Nanobody against an ArsR-family transcriptional regulator: mutants at the Arg68 face

The target is a transcriptional regulator of the ArsR family from Betaproteobacteria, possibly one domain of a longer protein. Proteins of this family bind DNA and control transcription in bacteria.

Target sequence: MHTNLPSHATDAAQVFERAAELFGLLSSPLRLRIVGELCRGELNVGQLQERIGATQSNMSQHLSVLYRAGVVARRRDGAQVHYRISHTGVSAICREVCIDIAIRDGLD

The binder is a nanobody, a single antibody domain that reaches its target mainly through three loops, CDR1 to CDR3.

Starting design: EVQLQASGGGLVQAGGSLRLSCAASRSLFSFILPGWYRQAPGKQRELVASITRYGSTFYPDSVKGRFAISRDNAENTVYLQMNSLKPEDTAVYYCNTADNDAKDFWGQGTQVTVSS

Folding the sequences together gives this model.
Amino acid sequence: MHTNLPSHATDAAQVFERAAELFGLLSSPLRLRIVGELCRGELNVGQLQERIGATQSNMSQHLSVLYRAGVVARRRDGAQVHYRISHTGVSAICREVCIDIAIRDGLD
Amino acid sequence: EVQLQASGGGLVQAGGSLRLSCAASRSLFSFILPGWYRQAPGKQRELVASITRYGSTFYPDSVKGRFAISRDNAENTVYLQMNSLKPEDTAVYYCNTADNDAKDFWGQGTQVTVSS
């Protein structure tokens, strides 16, 4: 049986529930900043810390939430762990939101 | 705030199965990503399974295909079905959930011992 778009009210409600979960995960300012940086490419924890300025502990906690939720994937490169966005919906949202903010803030 | 009670650990032979249960003191719907971690002696605690509010599941490669997490929202309980157990699965298993600020809440551990 193939995964399909919603075909009736029960399926549609499930789609909105899953979307609401995703938006809840993105509602944290720190998690949103992490996603924003990863939209531009794969980064390790040190690179994220440098760009965002959060403590390693706080960064690791929020990365763990994103990993447990399937929003990011990780891979080991030597002694370092690299993160990338693995959720197609998040990638699309990140791209659109980042473009809109850049335009509105006049970053031409 | 939530209290988590893990149970179901024990001694099992390699190749066997075991099911862990984690009962929450209140609705898990207010929390995110209930899941299971494990810690073997001398090792760091590691994630073995997590589940979203609406049922999506995530596993590291070390247990994928052997472990299955599920939730029963009516009973406020999360389960970990562990199949094809190996001696390296021997550890203390902890259930966990988080709030939206990524603050973790931990249950007491339950020992799983897999003999060869």
């Amino acid at each position: 049986m193939h995964t399909n778009l919603p075909s009736h009210a029960t399926d549609a409600a499930q789609v909105f529930e899953r979307a609401a979960e995703l938006f809840g995960l993105l509602s944290s300012p720190l998690r949103l900043r992490i996603v924003g940086e990863l939209c531009r490419g794969e980064l390790n924890v040190g690179q994220l810390q440098e760009r965002i300025g959060a403590t390693q502990s706080n960064m690791s906690q929020h990365l763990s939430v994103l990993y447990r939720a399937g929003v990011v994937a990780r891979r080991r490169d030597g002694a370092q762990v690299h993160y990338r966005i693995s959720h197609t919906g998040v990638s699309a949202i990140c791209r659109e939101v980042c473009i809109d903010i850049a335009i509105r803030d006049g970053l031409d | 705030e939530v209290q988590l009670q893990a149970s179901g650990g024990g001694l099992v032979q390699a190749g066997g199965s075991l099911r862990l249960s984690c009962a929450a003191s209140r609705s898990l719907f207010s929390f995110i990503l209930p899941g299971w971690y494990r810690q073997a002696p001398g090792k760091q605690r590691e994630l073995v399974a997590s589940i979203t509010r609406y049922g999506s599941t995530f596993y590291p490669d070390s247990v994928k295909g052997r472990f299955a997490i599920s939730r029963d929202n009516a009973e406020n309980t999360v389960y970990l079905q562990m199949n094809s157990l190996k001696p390296e699965d021997t550890a203390v298993y902890y259930c966990n959930t988080a709030d939206n600020d990524a603050k973790d809440f931990w249950g007491q551990g339950t020992q799983v011992t897999v003999s060869s």

Residues are numbered sequentially along each chain as shown, not by an antibody scheme. All structures and outcomes here are computed, not measured, and whether any of these designs really binds is unknown. "The parent" always means the best design so far.

In the starting model the nanobody sits on a mostly helical face of the target, with target Arg68 near the middle. Binder Asp104 forms a salt bridge with Arg68, while binder Tyr37, Asn96 and Ser50 hydrogen-bond to it, Ser50 through the target's backbone. In CDR1, binder Ile32 and Leu33 cover target Val65, and Leu33 also reaches Arg68 and Ala69. In CDR2, binder Thr52 and Tyr54 lie against target Glu21, Tyr54 also touches Glu17, and Phe58 packs over Arg68, Ala69 and Gly70. At the other edge, CDR3 residue Asn100 hydrogen-bonds to target Arg31, and Ala102 rests on Gln61 and His62.

The first mutant has four replacements: leucine in place of Ile32, tyrosine in place of Arg53, glutamate in place of Asp101 and leucine in place of Asp104. In the parent, Ile32 packs against target Val65, Arg53 just reaches Glu21, Asp101 grazes His62, and Asp104 holds the salt bridge with Arg68. Effect on predicted affinity, all four together: detrimental. The parent stays. The model gives no reliable placement for the mutant, so its new contacts can't be read. Leucine can't keep a salt bridge, which may contribute, but the four effects aren't separated.

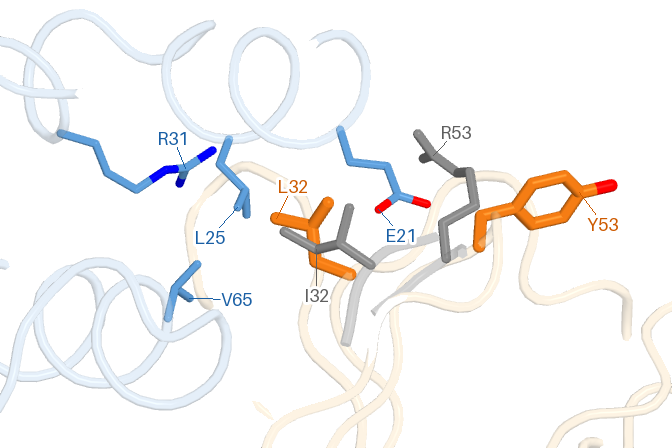
Leucine in place of Ile32 and tyrosine in place of Arg53, with the old side chains in gray, the new ones in orange and target residues Glu21, Leu25, Arg31 and Val65 in blue. Each close-up shows one of several predicted models, with close polar atoms joined by dashes; only those that persist from model to model count as bonds in the text.

The next mutant has serine in place of Tyr54, whose ring packs against target Glu17 and Glu21. Honestly, the Tyr54 to serine mutant looks like a step backward in the predictions, and the parent is kept. No dependable pose comes out of the modelling. A likely reason is size: serine is far smaller than tyrosine and, in this setting, probably covers less of the two glutamates.

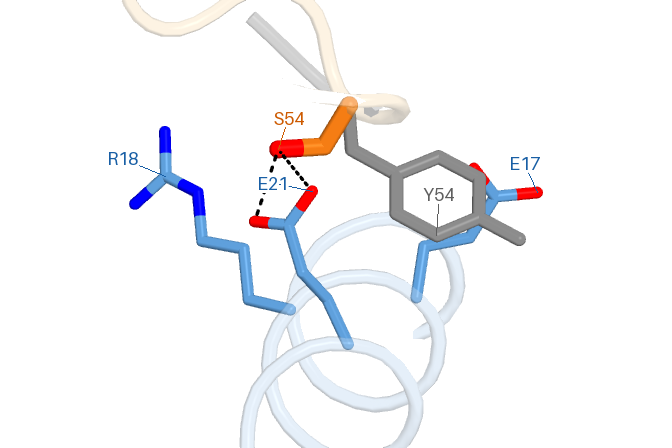
Serine in place of Tyr54, near target Glu17, Arg18 and Glu21.

Next comes arginine in place of Leu33, the CDR1 residue that packs on target Val65, Arg68 and Ala69. The predicted effect of this replacement on binding, judged against the parent, is a reduction, so leucine remains. The mutant's own contacts are not resolved with any confidence. Arginine brings a positive charge to a spot beside an oily valine and the positively charged Arg68, which probably suits neither.

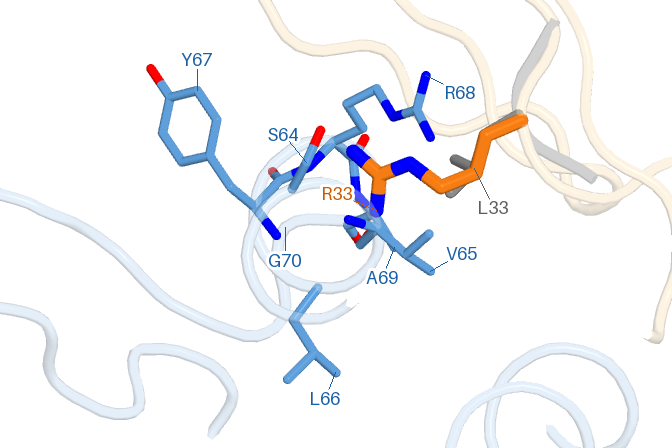
Arginine in place of Leu33, laid onto the parent's pose, with target residues Ser64 to Gly70.

Another mutant combines tyrosine in place of Ser50, lysine in place of Arg53, aspartate in place of Asn100 and asparagine in place of Asp104. Ser50 hydrogen-bonds to the backbone of target Arg68, Arg53 only brushes Glu21, Asn100 hydrogen-bonds to Arg31 through both backbone and side chain, and Asp104 pairs with Arg68. Predicted outcome for the set: loss of affinity. The parent is unchanged. The new arrangement is too uncertain to describe. Asparagine has no charge to offer Arg68, which may hurt, though nothing here isolates it from the other three.

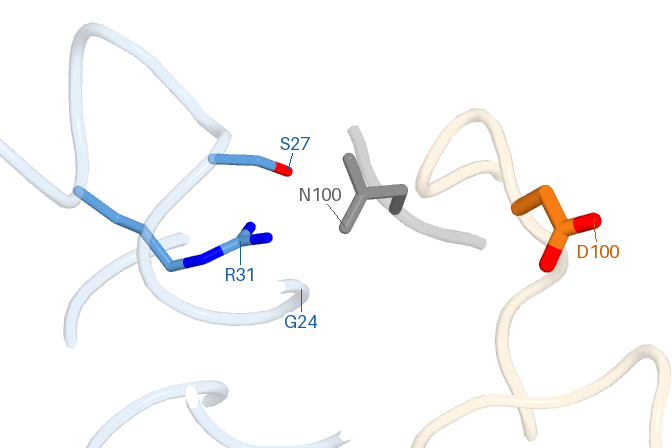
Aspartate in place of Asn100, laid onto the parent's pose, near target Gly24, Ser27 and Arg31.

The following mutant carries phenylalanine in place of Leu33, isoleucine in place of Phe58, tryptophan in place of Ala98 and threonine in place of Asn100. Leu33 covers target Val65, Arg68 and Ala69; Phe58 packs on Arg68, Ala69 and Gly70; Ala98 has slight contact with Arg68; Asn100 hydrogen-bonds to Arg31. Effect on predicted affinity, this combination: detrimental. None of it is carried forward. Again there is no pose worth interpreting. Two of the replacements are much bulkier than what they replace, so crowding is possible, but the cause can't be assigned.

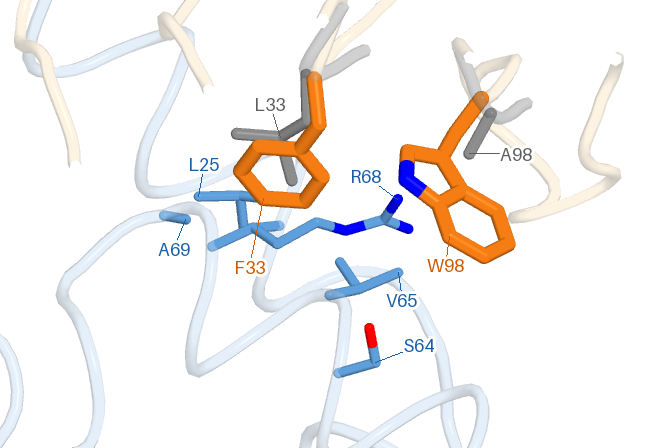
Phenylalanine in place of Leu33 and tryptophan in place of Ala98, laid onto the parent's pose, near target Leu25, Ser64, Val65, Arg68 and Ala69.

Then valine in place of Leu33, phenylalanine in place of Tyr54, tyrosine in place of Phe58 and arginine in place of Asp104 are tried together. The old residues touch, in turn, target Val65, Arg68 and Ala69; Glu17 and Glu21; Arg68, Ala69 and Gly70; and Arg68 through the salt bridge. Honestly, this mutant looks like a step backward by prediction, and the parent stands. Its contacts remain undetermined. Three of the replacements are fairly conservative, whereas arginine at 104 sets like charge against target Arg68, a plausible but unproven main cause.

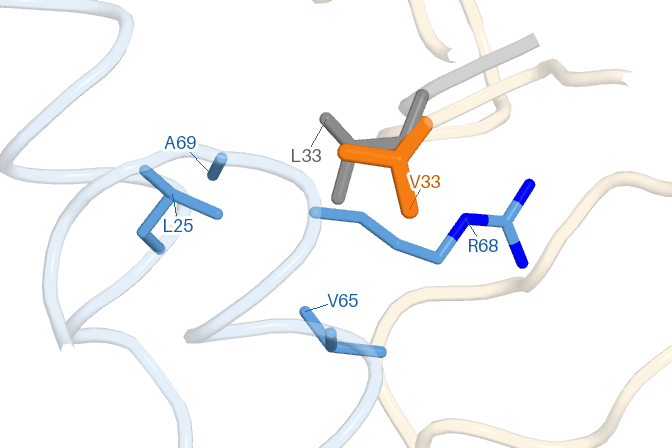
Valine in place of Leu33, near target Leu25, Val65, Arg68 and Ala69.

A single replacement follows: lysine in place of Ser50, whose side chain hydrogen-bonds to the backbone of target Arg68. The predicted effect of lysine here, judged against the parent, is a reduction, and Ser50 stays. The model doesn't commit to a binding arrangement. Lysine is longer and positively charged, so repulsion from Arg68 is a reasonable inference.

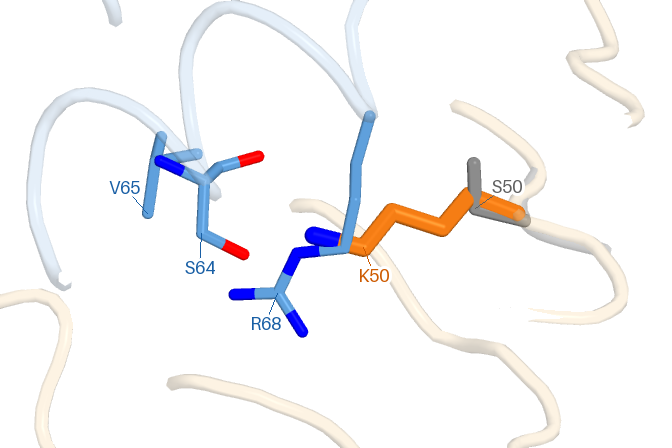
Lysine in place of Ser50, laid onto the parent's pose, near target Ser64, Val65 and Arg68.

The next mutant joins leucine in place of Ile32, lysine in place of Leu33, asparagine in place of Ser50 and glutamine in place of Asp101. Ile32 packs on target Val65, Leu33 on Val65, Arg68 and Ala69, Ser50 hydrogen-bonds to the backbone of Arg68, and Asp101 comes close to His62. Predicted outcome for the four: loss of affinity. The parent is retained. No new contacts can be stated with confidence. Lysine at 33 would place positive charge near Arg68, a likely burden, although its share is not isolated.

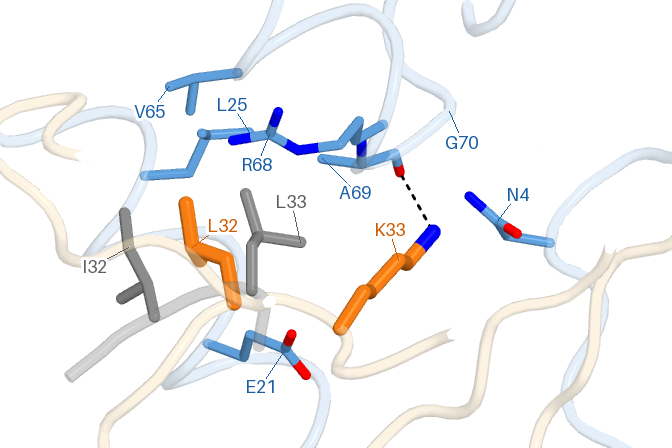
Lysine in place of Leu33 and leucine in place of Ile32, near target Asn4, Glu21, Leu25, Val65, Arg68, Ala69 and Gly70.

Back at position 54, aspartate in place of Tyr54 is tried; the tyrosine packs on target Glu17 and Glu21. Effect on predicted affinity, aspartate at 54: detrimental. Tyr54 stays in the parent. The mutant's placement is unclear. Aspartate is smaller and negatively charged, and it would face two negatively charged glutamates, so repulsion probably adds to the lost packing.

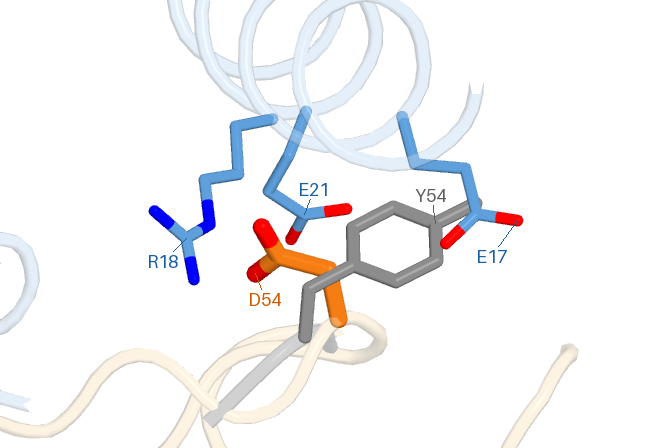
Aspartate in place of Tyr54, near target Glu17, Arg18 and Glu21.

Next is isoleucine in place of Thr52, the CDR2 residue that packs against target Glu21. Honestly, the Thr52 to isoleucine mutant looks like an improvement in the predictions, and it becomes the new parent. Ile52 still packs on Glu21 and now also touches target Ala69. The larger, oilier side chain plausibly gains from covering that alanine.

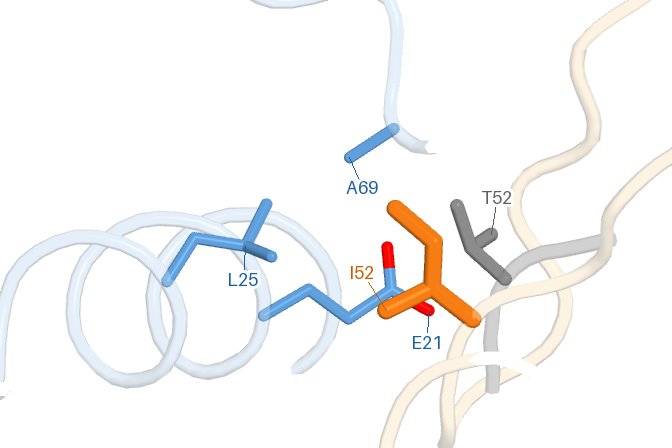
Isoleucine in place of Thr52, near target Glu21, Leu25 and Ala69.

Serine in place of Tyr54 is tested again, now alongside Ile52. In this parent Tyr54 packs on target Glu17 and Glu21, and its backbone hydrogen-bonds to Glu21. The predicted effect of serine on binding, judged against the parent, is a large reduction, so Tyr54 is kept. No settled pose is available. The loss of the ring's packing is the likely reason, as before.

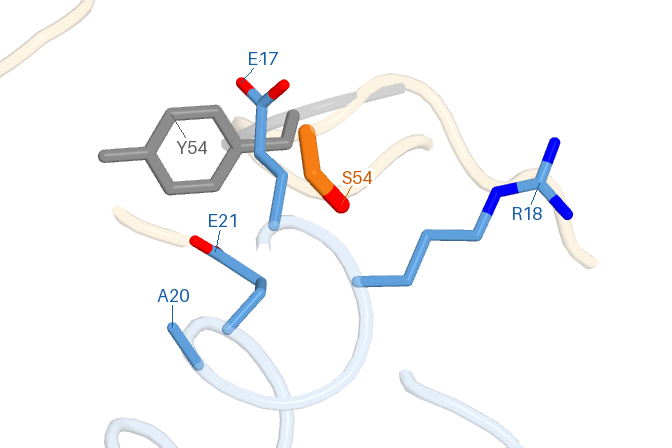
Serine in place of Tyr54 in the Ile52 parent, near target Glu17, Arg18, Ala20 and Glu21.

Another mutant has methionine in place of Phe58, which in the current parent packs on target Gly70. Predicted outcome for methionine at 58: a large loss of affinity. Phe58 remains. The modelling leaves the mutant's contacts open. Methionine is oily too but flexible and not aromatic, so the flat, rigid ring may be what matters here.

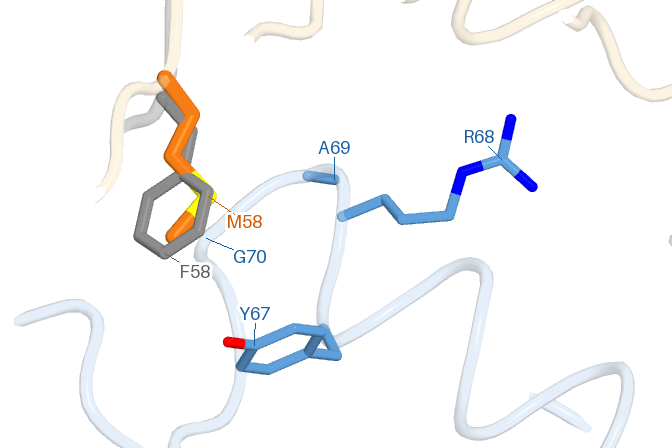
Methionine in place of Phe58, near target Tyr67, Arg68, Ala69 and Gly70.

Glutamate in place of Pro34 comes next. Pro34 is in CDR1 but has no lasting contact with the target. Effect on predicted affinity, glutamate at 34: beneficial. It joins Ile52 in the parent. Glu34 doesn't touch the target either. Nearby, binder Ile32 shifts its packing from target Val65 to Leu25, and Leu33 loses Ala69. These contacts don't explain the gain.

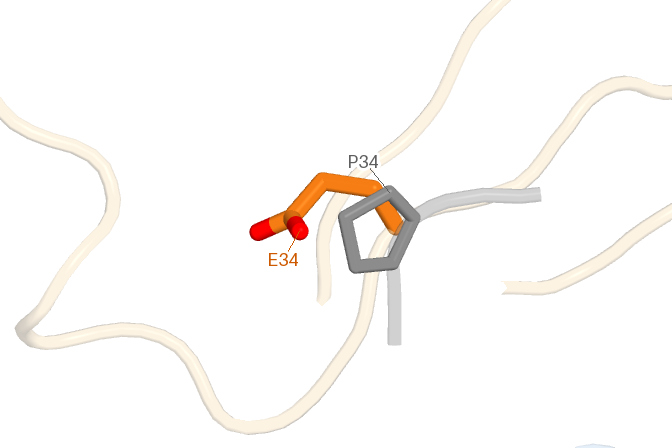
Glutamate in place of Pro34, with no target residue close enough to be drawn.

Four replacements are then made at once: threonine in place of Ile52, serine in place of Tyr54, glutamate in place of Asn96 and valine in place of Ala98. Ile52 packs on target Glu21 and Ala69; Tyr54 packs on Glu17, Ala20 and Glu21 and has a backbone hydrogen bond to Glu21; Asn96 hydrogen-bonds to Arg68; Ala98 skims Val65 and Arg68. Honestly, this mutant looks like an improvement by prediction, and all four are carried forward with Glu34. Thr52 keeps both packing contacts and adds a hydrogen bond to Glu21. Ser54 packs on Arg18 and Glu21, and hydrogen-bonds to Glu21 through backbone and side chain. Glu96 forms a salt bridge with Arg68, while Val98 still makes only slight contact. Opposite charges at Glu96 and Arg68 are a likely help, but no single replacement can be credited.

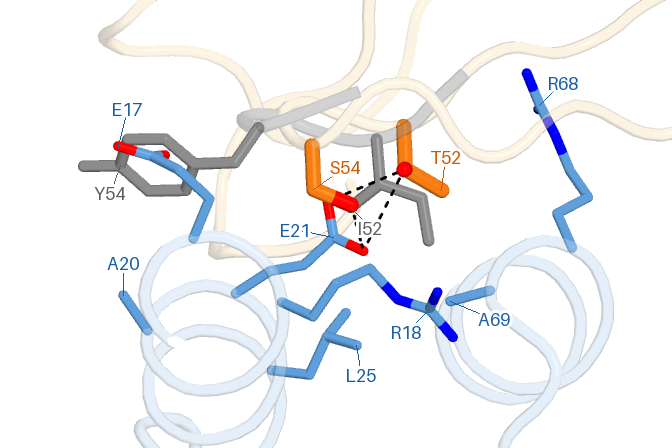
Serine in place of Tyr54 and threonine in place of Ile52, near target Glu17, Arg18, Ala20, Glu21, Leu25, Arg68 and Ala69.

Leucine in place of Phe29 changes a CDR1 residue that makes no steady contact with the target. The predicted effect of this replacement on binding, judged against the parent, is neutral, and Phe29 stays. Leu29 makes no steady contact either, which fits the small effect.

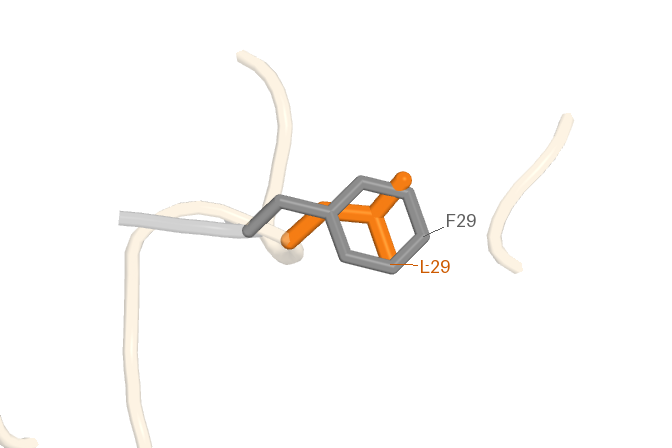
Leucine in place of Phe29, with no target residue close enough to be drawn.

At the CDR3 edge, lysine goes in place of Asn100, which hydrogen-bonds to target Ser27 and Arg31 with its side chain and to Arg31 with its backbone. Predicted outcome for lysine at 100: no clear change in affinity. The parent keeps Asn100. Only the backbone hydrogen bond to Arg31 survives, which suggests that the side chain's bonds add little here.

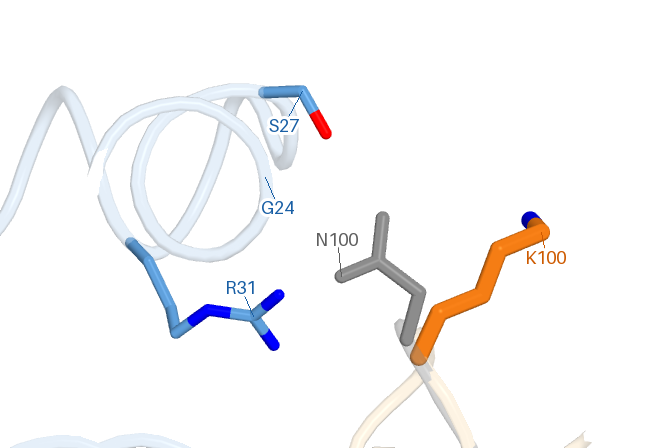
Lysine in place of Asn100, near target Gly24, Ser27 and Arg31.

Threonine in place of Ser54 follows. Ser54 packs on target Arg18 and Glu21 and hydrogen-bonds to Glu21 through both backbone and side chain. Effect on predicted affinity, threonine at 54: none to speak of. Ser54 is kept. Thr54 preserves all of these contacts and adds packing on Glu17. The two side chains share a hydroxyl and differ by one methyl group, so a near tie is unsurprising.

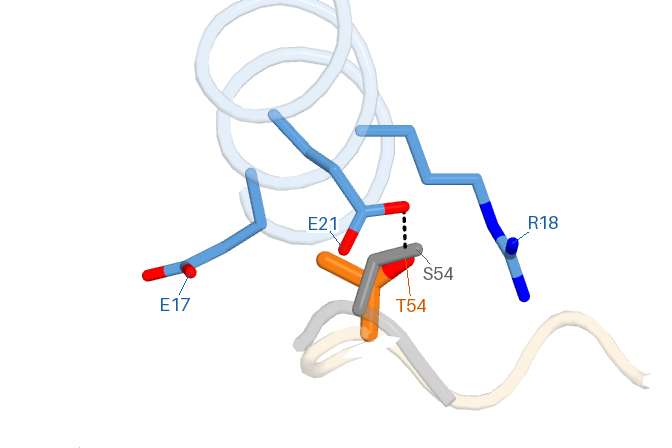
Threonine in place of Ser54, near target Glu17, Arg18 and Glu21.

The next mutant has tryptophan in place of Gly35, which sits at the end of CDR1 and barely meets target Arg68. Honestly, the Gly35 to tryptophan mutant looks like a big step backward in the predictions, and Gly35 stays. The complex can't be placed reliably. Glycine has no side chain and tryptophan has the largest, so a lack of room is the likely problem.

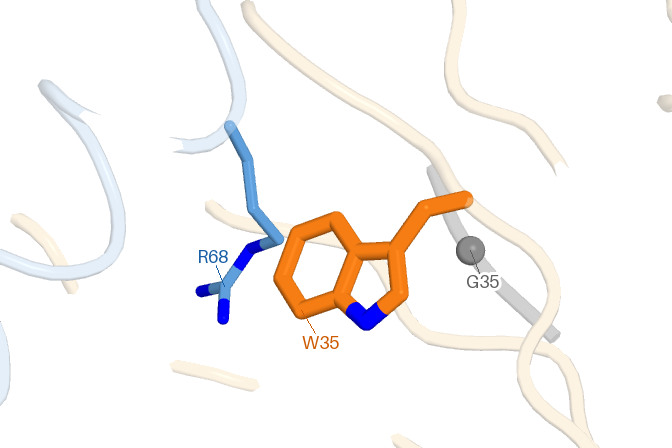
Tryptophan in place of Gly35, near target Arg68.

Finally, tryptophan is tried in place of Phe58, which in this parent packs on target Tyr67. The predicted effect of tryptophan on binding, judged against the parent, is neutral, so Phe58 is retained. Trp58 keeps the packing on Tyr67 and adds a hydrogen bond to it. Both residues are aromatic, which probably explains why the swap is tolerated.

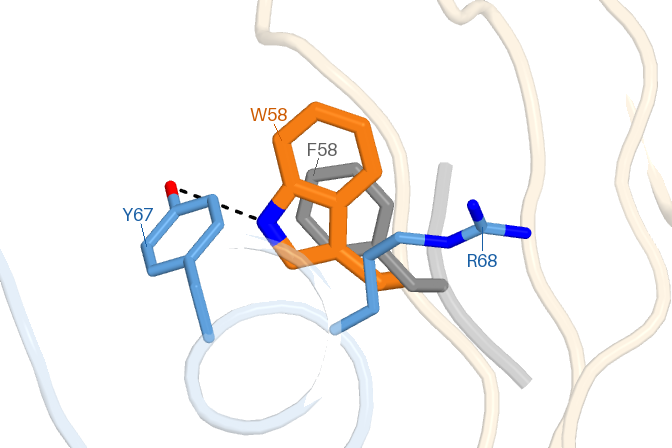
Tryptophan in place of Phe58, near target Tyr67 and Arg68.

The best design overall is therefore the parent that carries Glu34, Ser54, Glu96 and Val98, with threonine back at 52. It is predicted to be far better than the starting design, and its modelled interface is held with moderate confidence.

Final design: EVQLQASGGGLVQAGGSLRLSCAASRSLFSFILEGWYRQAPGKQRELVASITRSGSTFYPDSVKGRFAISRDNAENTVYLQMNSLKPEDTAVYYCETVDNDAKDFWGQGTQVTVSS

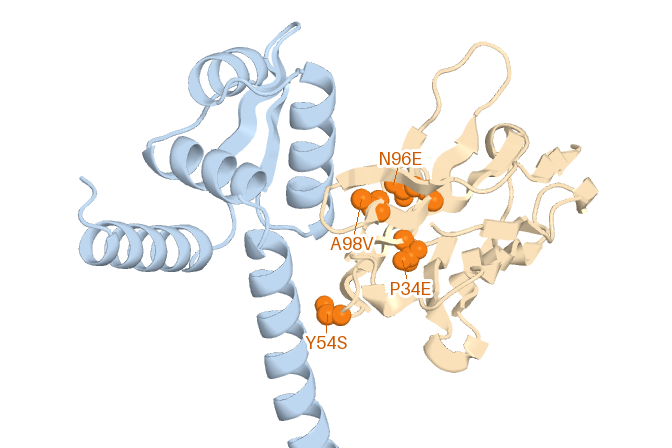
The whole final complex, with the target in pale blue, the binder in pale orange and the side chains that differ from the start as orange spheres.

What this target wants from a binder, as far as the predictions go, starts with target Arg68. They favor negative charge facing it: Glu96 forms a salt bridge there in the final model, though its gain arrived with three other replacements. Positive charge nearby is best avoided, since lysine at 50 and arginine at 33 are each predicted to weaken binding on their own. A small polar serine suits position 50, and an oily leucine suits position 33, where it covers target Val65.

Around target Glu21, position 52 accepts either isoleucine, which packs, or threonine, which also hydrogen-bonds. Position 54 depends on its surroundings. Serine in place of tyrosine is predicted to hurt alone, yet it sits well in the final combination, where threonine does equally well. Aspartate, tested there in the starting design, is disfavored beside the target's glutamates.

Position 58 favors an aromatic ring: phenylalanine and tryptophan score alike in prediction, and methionine falls far behind. Position 35 should stay small. At position 100 the side chain seems open to change, as lysine costs little while the backbone bond to target Arg31 remains. Glutamate at 34 is favored for reasons the contacts don't reveal, a reminder that a residue can matter in these predictions without touching the target.